# Editing a minibinder against an Anaeromyxobacter CBS domain protein

Our target was a CBS domain containing protein from Anaeromyxobacter.

Target sequence: MIQEREAAGELEPLEGDEGEPDVGRDRHVGRELLRTPLAEVKRGEPVTVAPDATVAEGIALMRERRVSALLVVANDDGRRLAGIFTERDLLERALPVPGYAGAPIAQFMTRDPETLHPSDPVAYAVNKMSVGRFRHVPLVDGEGRPAGMFSIRDLADFVVELCAEEVLNLPPEPELAMHPRPEGE

Starting binder sequence: MSEKERLRKIVKELIRALPDMLDGKNDELAIEIMKAFIELYSGEDIEKKIEKLEKILKKVESQ

Predicted complex (target, then binder):
Amino acid sequence: MIQEREAAGELEPLEGDEGEPDVGRDRHVGRELLRTPLAEVKRGEPVTVAPDATVAEGIALMRERRVSALLVVANDDGRRLAGIFTERDLLERALPVPGYAGAPIAQFMTRDPETLHPSDPVAYAVNKMSVGRFRHVPLVDGEGRPAGMFSIRDLADFVVELCAEEVLNLPPEPELAMHPRPEGE
Amino acid sequence: MSEKERLRKIVKELIRALPDMLDGKNDELAIEIMKAFIELYSGEDIEKKIEKLEKILKKVESQ
């Protein structure tokens, strides 16, 4: 009967969830993942760089911060996303160019990447990574300013953590409570 | 072995494999694993979940 009480919530604004039993323990991975905002899965500021920083400086920053991509932000107020510089950009675009290490990172970055908002659900990132084959999705606010970055590894870590708690912690069959009669009979 | 224990074993093997598959060569299969994990708590019966995950595990083992 729990659904009817939950469904009636929109018609009775006078009460909160005070009467609901403790059903939240059975967290459903699919529902949690689909609705979880990206900012809750990957917290913290993105690693950013100015467009005129050199590729060598970008590589050093990626190694220091242990990230595989940098968000390149505009020089003016340093506010808007100009691009993303990834390990793939380094390998495929920069490395073949003599003198690449001293060149500006903007010369080799991916311009105008597809983005999401930090409040967007994780499900949107799954779709972009699956369809567009992106390994990194920049997060921007309503004015196009960097707000985070979500990677395929962030997704894997999130899914594994939730799934491990729900599946790997499943109790063995409850032999003492397991009787031929189902619950509710 | 119970169906729940079979499911748990397959999930453990896929969880163990997943980090090494995020190498750029196996991203499509890694995403398939993650989508299957998202669907674990669907209304499908446990035997269908096991069959789906076993197919994915075979693909992983053939890499």

Every structure and outcome here was predicted by computer, not measured at the bench.

## 1. I31M and M34I

We began on the binder's second helix, with I31M and M34I. I31 lay against target M129, S130 and I152, and M34 against target L155, A156 and V159. The call for this pair: predicted binding was up, and the design became our reference, the one to beat.

Both positions kept their partners, and M31 also reached target L155 as the binder shifted. Swapping the flexible and branched side chains may have suited this largely nonpolar patch, though we cannot credit either edit alone.

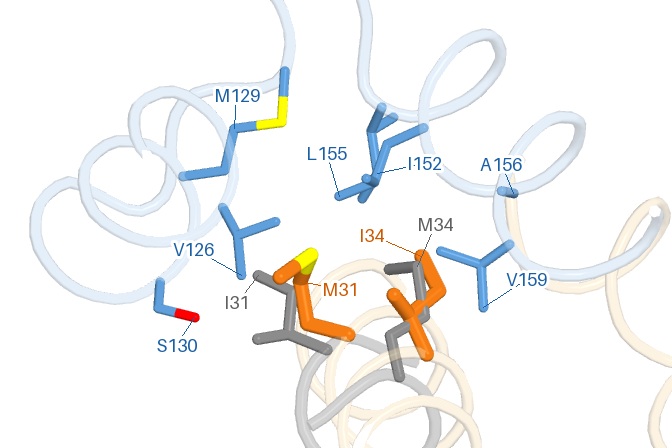
I31M and M34I, old side chains in gray and new in orange, with target residues including M129, I152 and L155 in blue. Dashes in these pictures mark polar contacts in a single prediction; a bond that most other predictions lack is treated as absent in the text.

## 2. D27N

D27N removed a charge from the second helix, where D27 formed a salt bridge with target R135. Predicted affinity after this edit was reduced, so the reference stood.

N27 still touched the arginine, but the salt bridge was gone. Since asparagine is about the size of aspartate, charge was probably what mattered. A new bridge from binder D23 to target R153, in a shifted pose, apparently did not compensate.

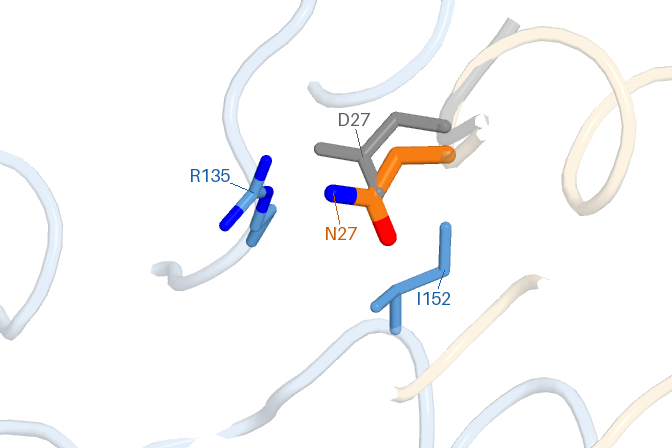
D27N beside target R135 and I152, with the old binder laid onto the new pose.

## 3. L18F

Over on the first helix, L18F enlarged a residue resting on target A156. Afterward, the binder was predicted to hold on more loosely than the reference, and the edit was dropped.

Notice that F18 kept that contact and added target V160. The contacts alone did not explain the loss; perhaps the rigid ring fitted less comfortably.

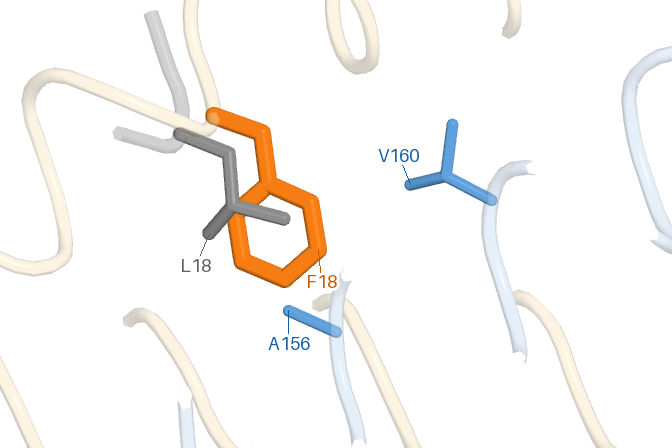
L18F with target A156 and V160.

## 4. R8E and L22F

Next came R8E with L22F. Binder R8 touched target V167, L168 and L170, hydrogen bonding to the backbones of V167 and L170. Binder L22 sat against target I152 and R153, with a backbone hydrogen bond to R135. Incorporating both edits sharply reduced modelled affinity, and neither was kept.

The binder moved and lost all those hydrogen bonds. E8 retained only target V167, while F22 added A156. Glutamate cannot donate hydrogen bonds as arginine does, but the ring may have shared the blame.

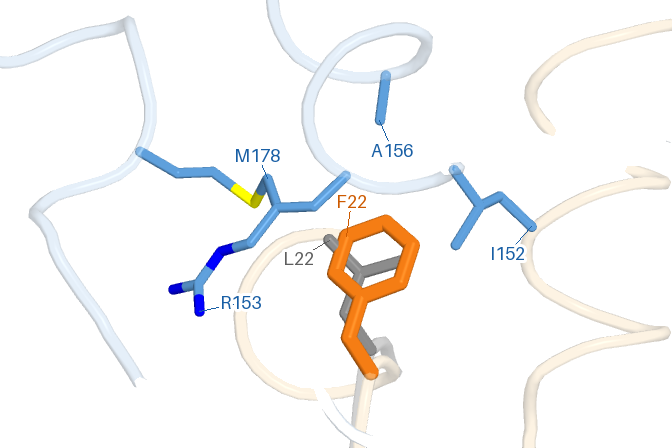
L22F near target I152, R153 and A156, with the old binder laid onto the new pose.

## 5. E28W and L40N

This design combined E28W and L40N. Binder E28 made a salt bridge with target R133, while L40 only grazed target V167. The variant showed greatly reduced binding in the prediction and was set aside.

Neither new residue found a lasting partner, and the shifted binder lost contacts from F37 to target V160 and from I38 to target V159. The missing charge pair and the looser packing could both have contributed.

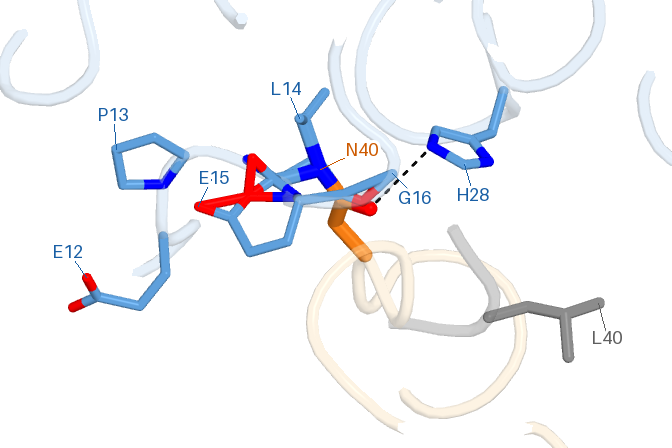
L40N with target E12 through G16 and H28, the old binder laid onto the new pose.

## 6. K25Y

K25Y took us to a binder loop, where the lysine had no consistent contact with the target. The call here: computed binding was up, and this became the reference.

Y25 hydrogen bonded to target E87 and leaned on R135, while binder D23 gained a salt bridge with target R153. Tyrosine plausibly suited the spot by offering a hydroxyl to the acid and a flat ring to the arginine.

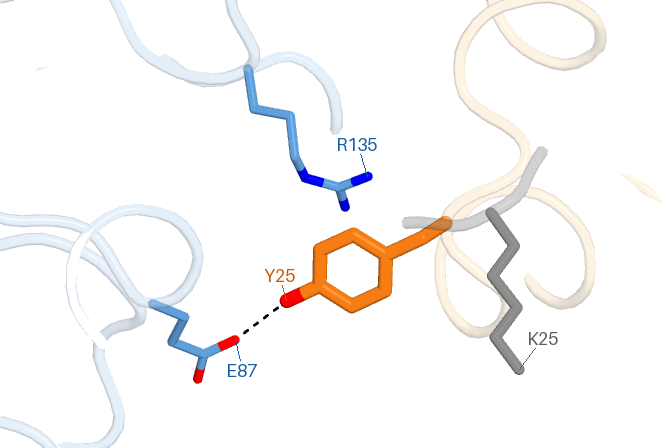
K25Y with target E87 and R135, the old binder laid onto the new pose.

## 7. L22A and L40Y

L22A and L40Y replaced two binder leucines, the first nestled against target I152 and R153, the second against V167. Expected affinity after these edits was much reduced, and the reference stayed.

A22 kept leucine's partners, but Y40 made no stable contact. As the pose changed, binder R8 lost target L168 and binder I38 lost target V159. Either edit might have unsettled the wider interface.

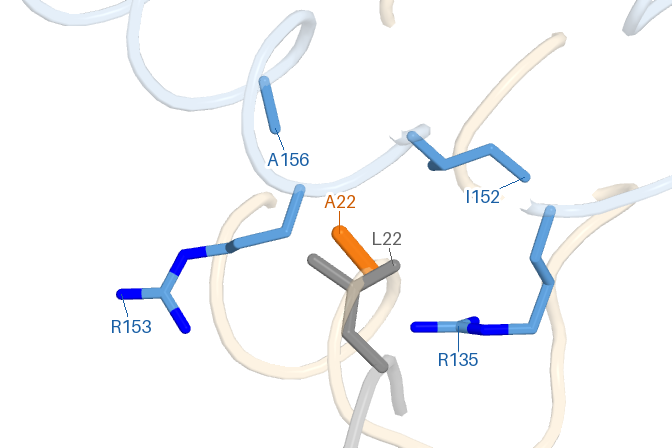
L22A among target R135, I152, R153 and A156.

## 8. R16L and L22Y

Then we had R16L with L22Y. Binder R16 had no regular partner, while L22 still met target I152, R153 and R135. The modelled binder held on more loosely than the reference, so both edits were discarded.

L16 stayed unengaged, and Y22 preserved the old contacts and added target A156. That left no obvious cause, though a bulky ring may fit here less well than leucine.

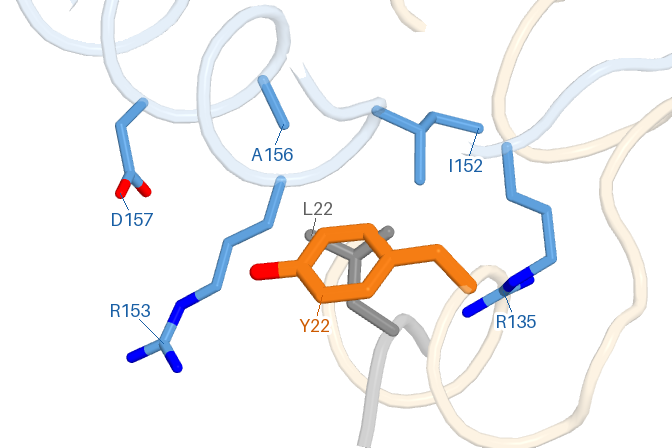
L22Y among target R135, I152, R153, A156 and D157.

## 9. F37Y

F37Y added just a hydroxyl to a second-helix ring lying on target V159 and C163. Incorporating it cut predicted affinity severely, and phenylalanine stayed.

Y37 touched the same residues, but the binder shifted. Its R8 and K12 lost target L168, its I38 lost target V159, and its E5 approached the like charge of target E173. A polar group in this greasy patch probably forced a rearrangement that new contacts elsewhere could not offset.

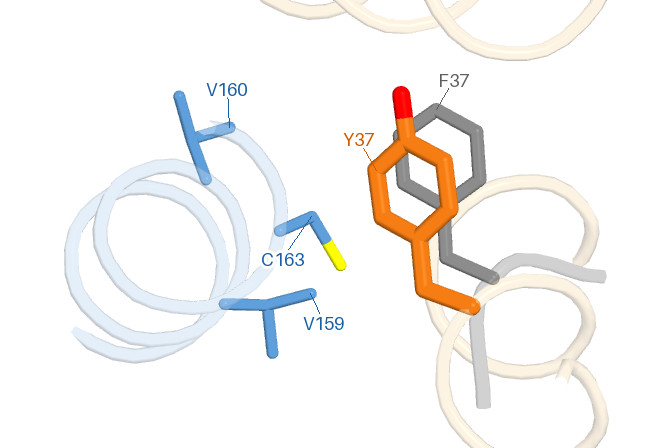
F37Y against target V159, V160 and C163.

## 10. D45N

D45N neutralized a binder loop residue that had no persistent contact with the target. The variant showed essentially unchanged predicted binding and was not carried forward.

N45 found no partner either, which suggests that this charge mattered little to the interface.

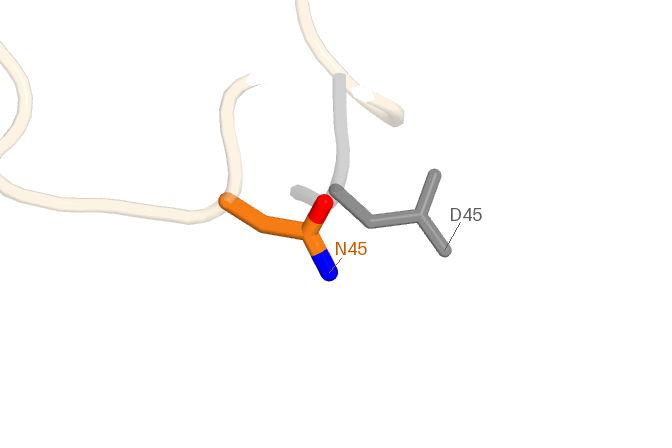
D45N, with no target residue close enough to be drawn.

## 11. Y41F

Y41F removed a hydroxyl on the second helix, where Y41 touched target E166 and hydrogen bonded to the backbone of V167. And the call? Predicted binding was up, giving us a new reference.

F41 settled among target D26, V29, L162, C163, E166 and V167, and K49, on the binder's third helix, gained a salt bridge with target D26. Shedding the hydroxyl apparently let the ring bury itself more fully, outweighing the lost hydrogen bond.

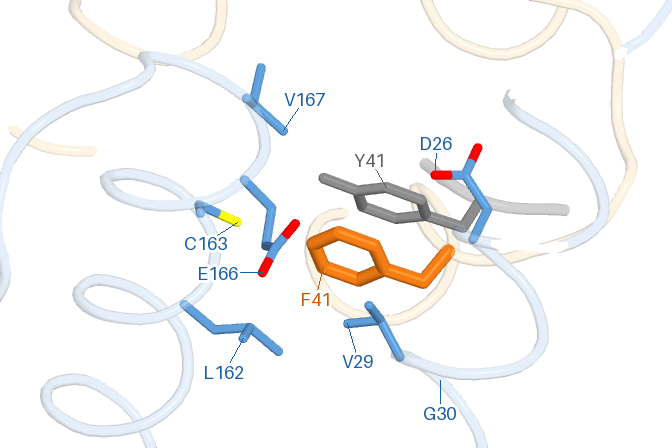
Y41F with target residues including D26, V29, L162, C163 and E166.

## 12. I15L and L22K

Back on the first helix, I15L came with L22K. I15 touched target V160, and L22 lay against target I152 and R153. Computed affinity after the pair was greatly reduced, and the reference held.

L15 kept its partner. K22 formed a salt bridge with target D157, but lost I152 and the backbone bond to R135, and brought positive charge near R153. The shifted binder gained polar contacts elsewhere, yet its D23 and Y25 lost their bonds to target R153 and E87. Repulsion was a plausible cause, although lysine was not tested alone.

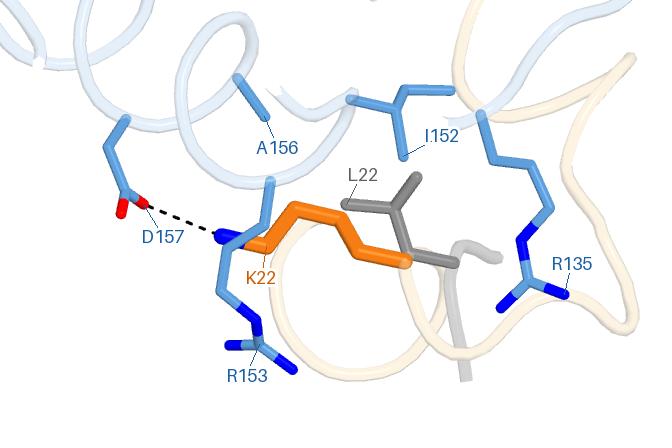
L22K among target R135, I152, R153, A156 and D157.

## 13. F41V

F41V shrank the binder residue that spanned target D26 and V29 on one side and L162, C163, E166 and V167 on the other. The binder was then expected to hold on far more loosely than the reference, so F41 remained.

V41 reached only target G30, C163 and E166, and binder K49 lost its salt bridge. Valine was presumably too small to fill the space.

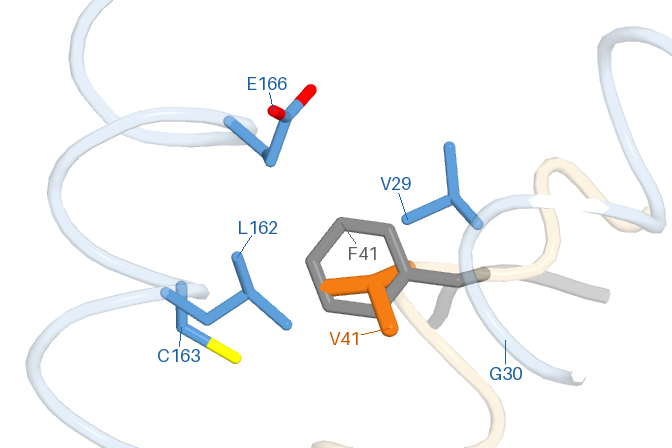
F41V with target V29, G30, L162, C163 and E166, the old binder laid onto the new pose.

## 14. L7Y and I34R

L7Y and I34R affected the first and second helices, where L7 touched target V167 and I34 rested on target L155 and A156. Incorporating them lowered predicted affinity drastically, and both were dropped.

The binder could not be placed reliably, so we had no new contacts to read. A long, charged arginine on a nonpolar patch was a reasonable suspect, but the tyrosine could also have contributed.

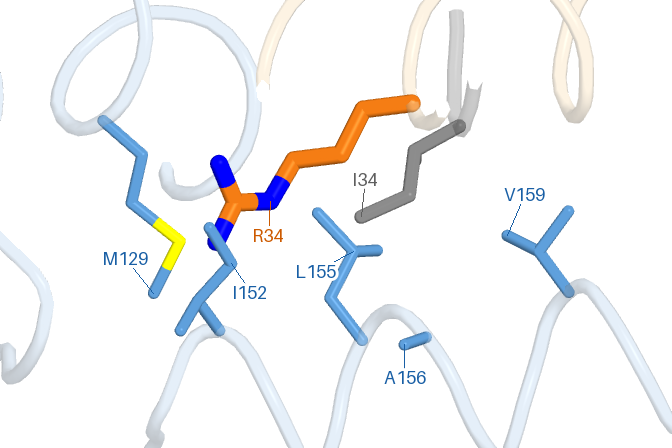
I34R near target L155, A156 and V159, with the variant laid onto the earlier design's pose.

## 15. D23Y

D23Y replaced the first-helix aspartate that formed a salt bridge with target R153. This variant showed reduced modelled binding, leaving the reference in place.

Y23 made no lasting contact, so the likely cost was a charge pair given up for nothing in return.

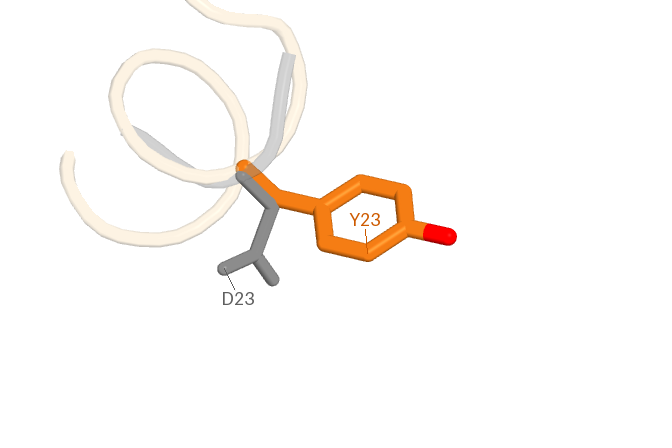
D23Y, with the old binder laid onto the new pose and no target residue near enough to draw.

## What this target wants from a binder

The best overall was design 11, carrying I31M, M34I, K25Y and Y41F. It was predicted to bind far better than the start, with a confidently modelled interface.

Final binder sequence: MSEKERLRKIVKELIRALPDMLDGYNDELAMEIIKAFIELFSGEDIEKKIEKLEKILKKVESQ

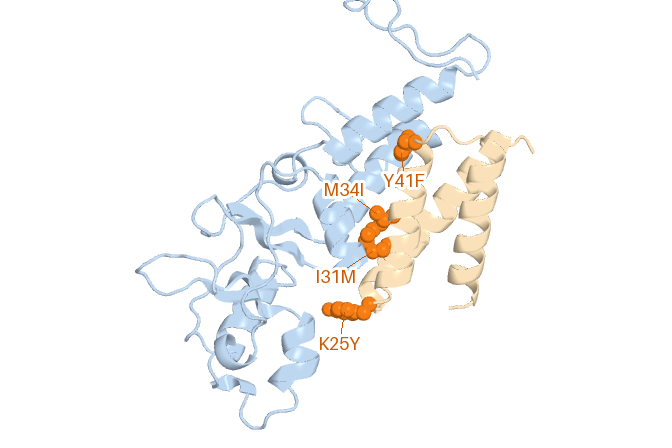
The final complex, target in pale blue and binder in pale orange, with side chains that differ from the start as orange spheres.

So what should you take home? The predictions favored a nonpolar binder face along the target's helical stretch from I152 to L168, built from binder I15, L18, L22, M31, I34, F37, I38 and F41. Fit mattered too: leucine beat phenylalanine at 18, while phenylalanine beat tyrosine at 37 and both tyrosine and valine at 41. Every design that replaced L22 fared worse, though each carried a second edit.

Around that face, the predictions favored acidic binder residues at 23, 27 and 28, facing target R153, R135 and R133, and a tyrosine at 25 reaching target E87. Binder R8 supplied a hydrogen bond to the target's backbone, although neither it nor E28 was edited alone.

They argued against removing those acids, adding positive charge beside the target's arginines, and putting hydroxyls or charges into the nonpolar center.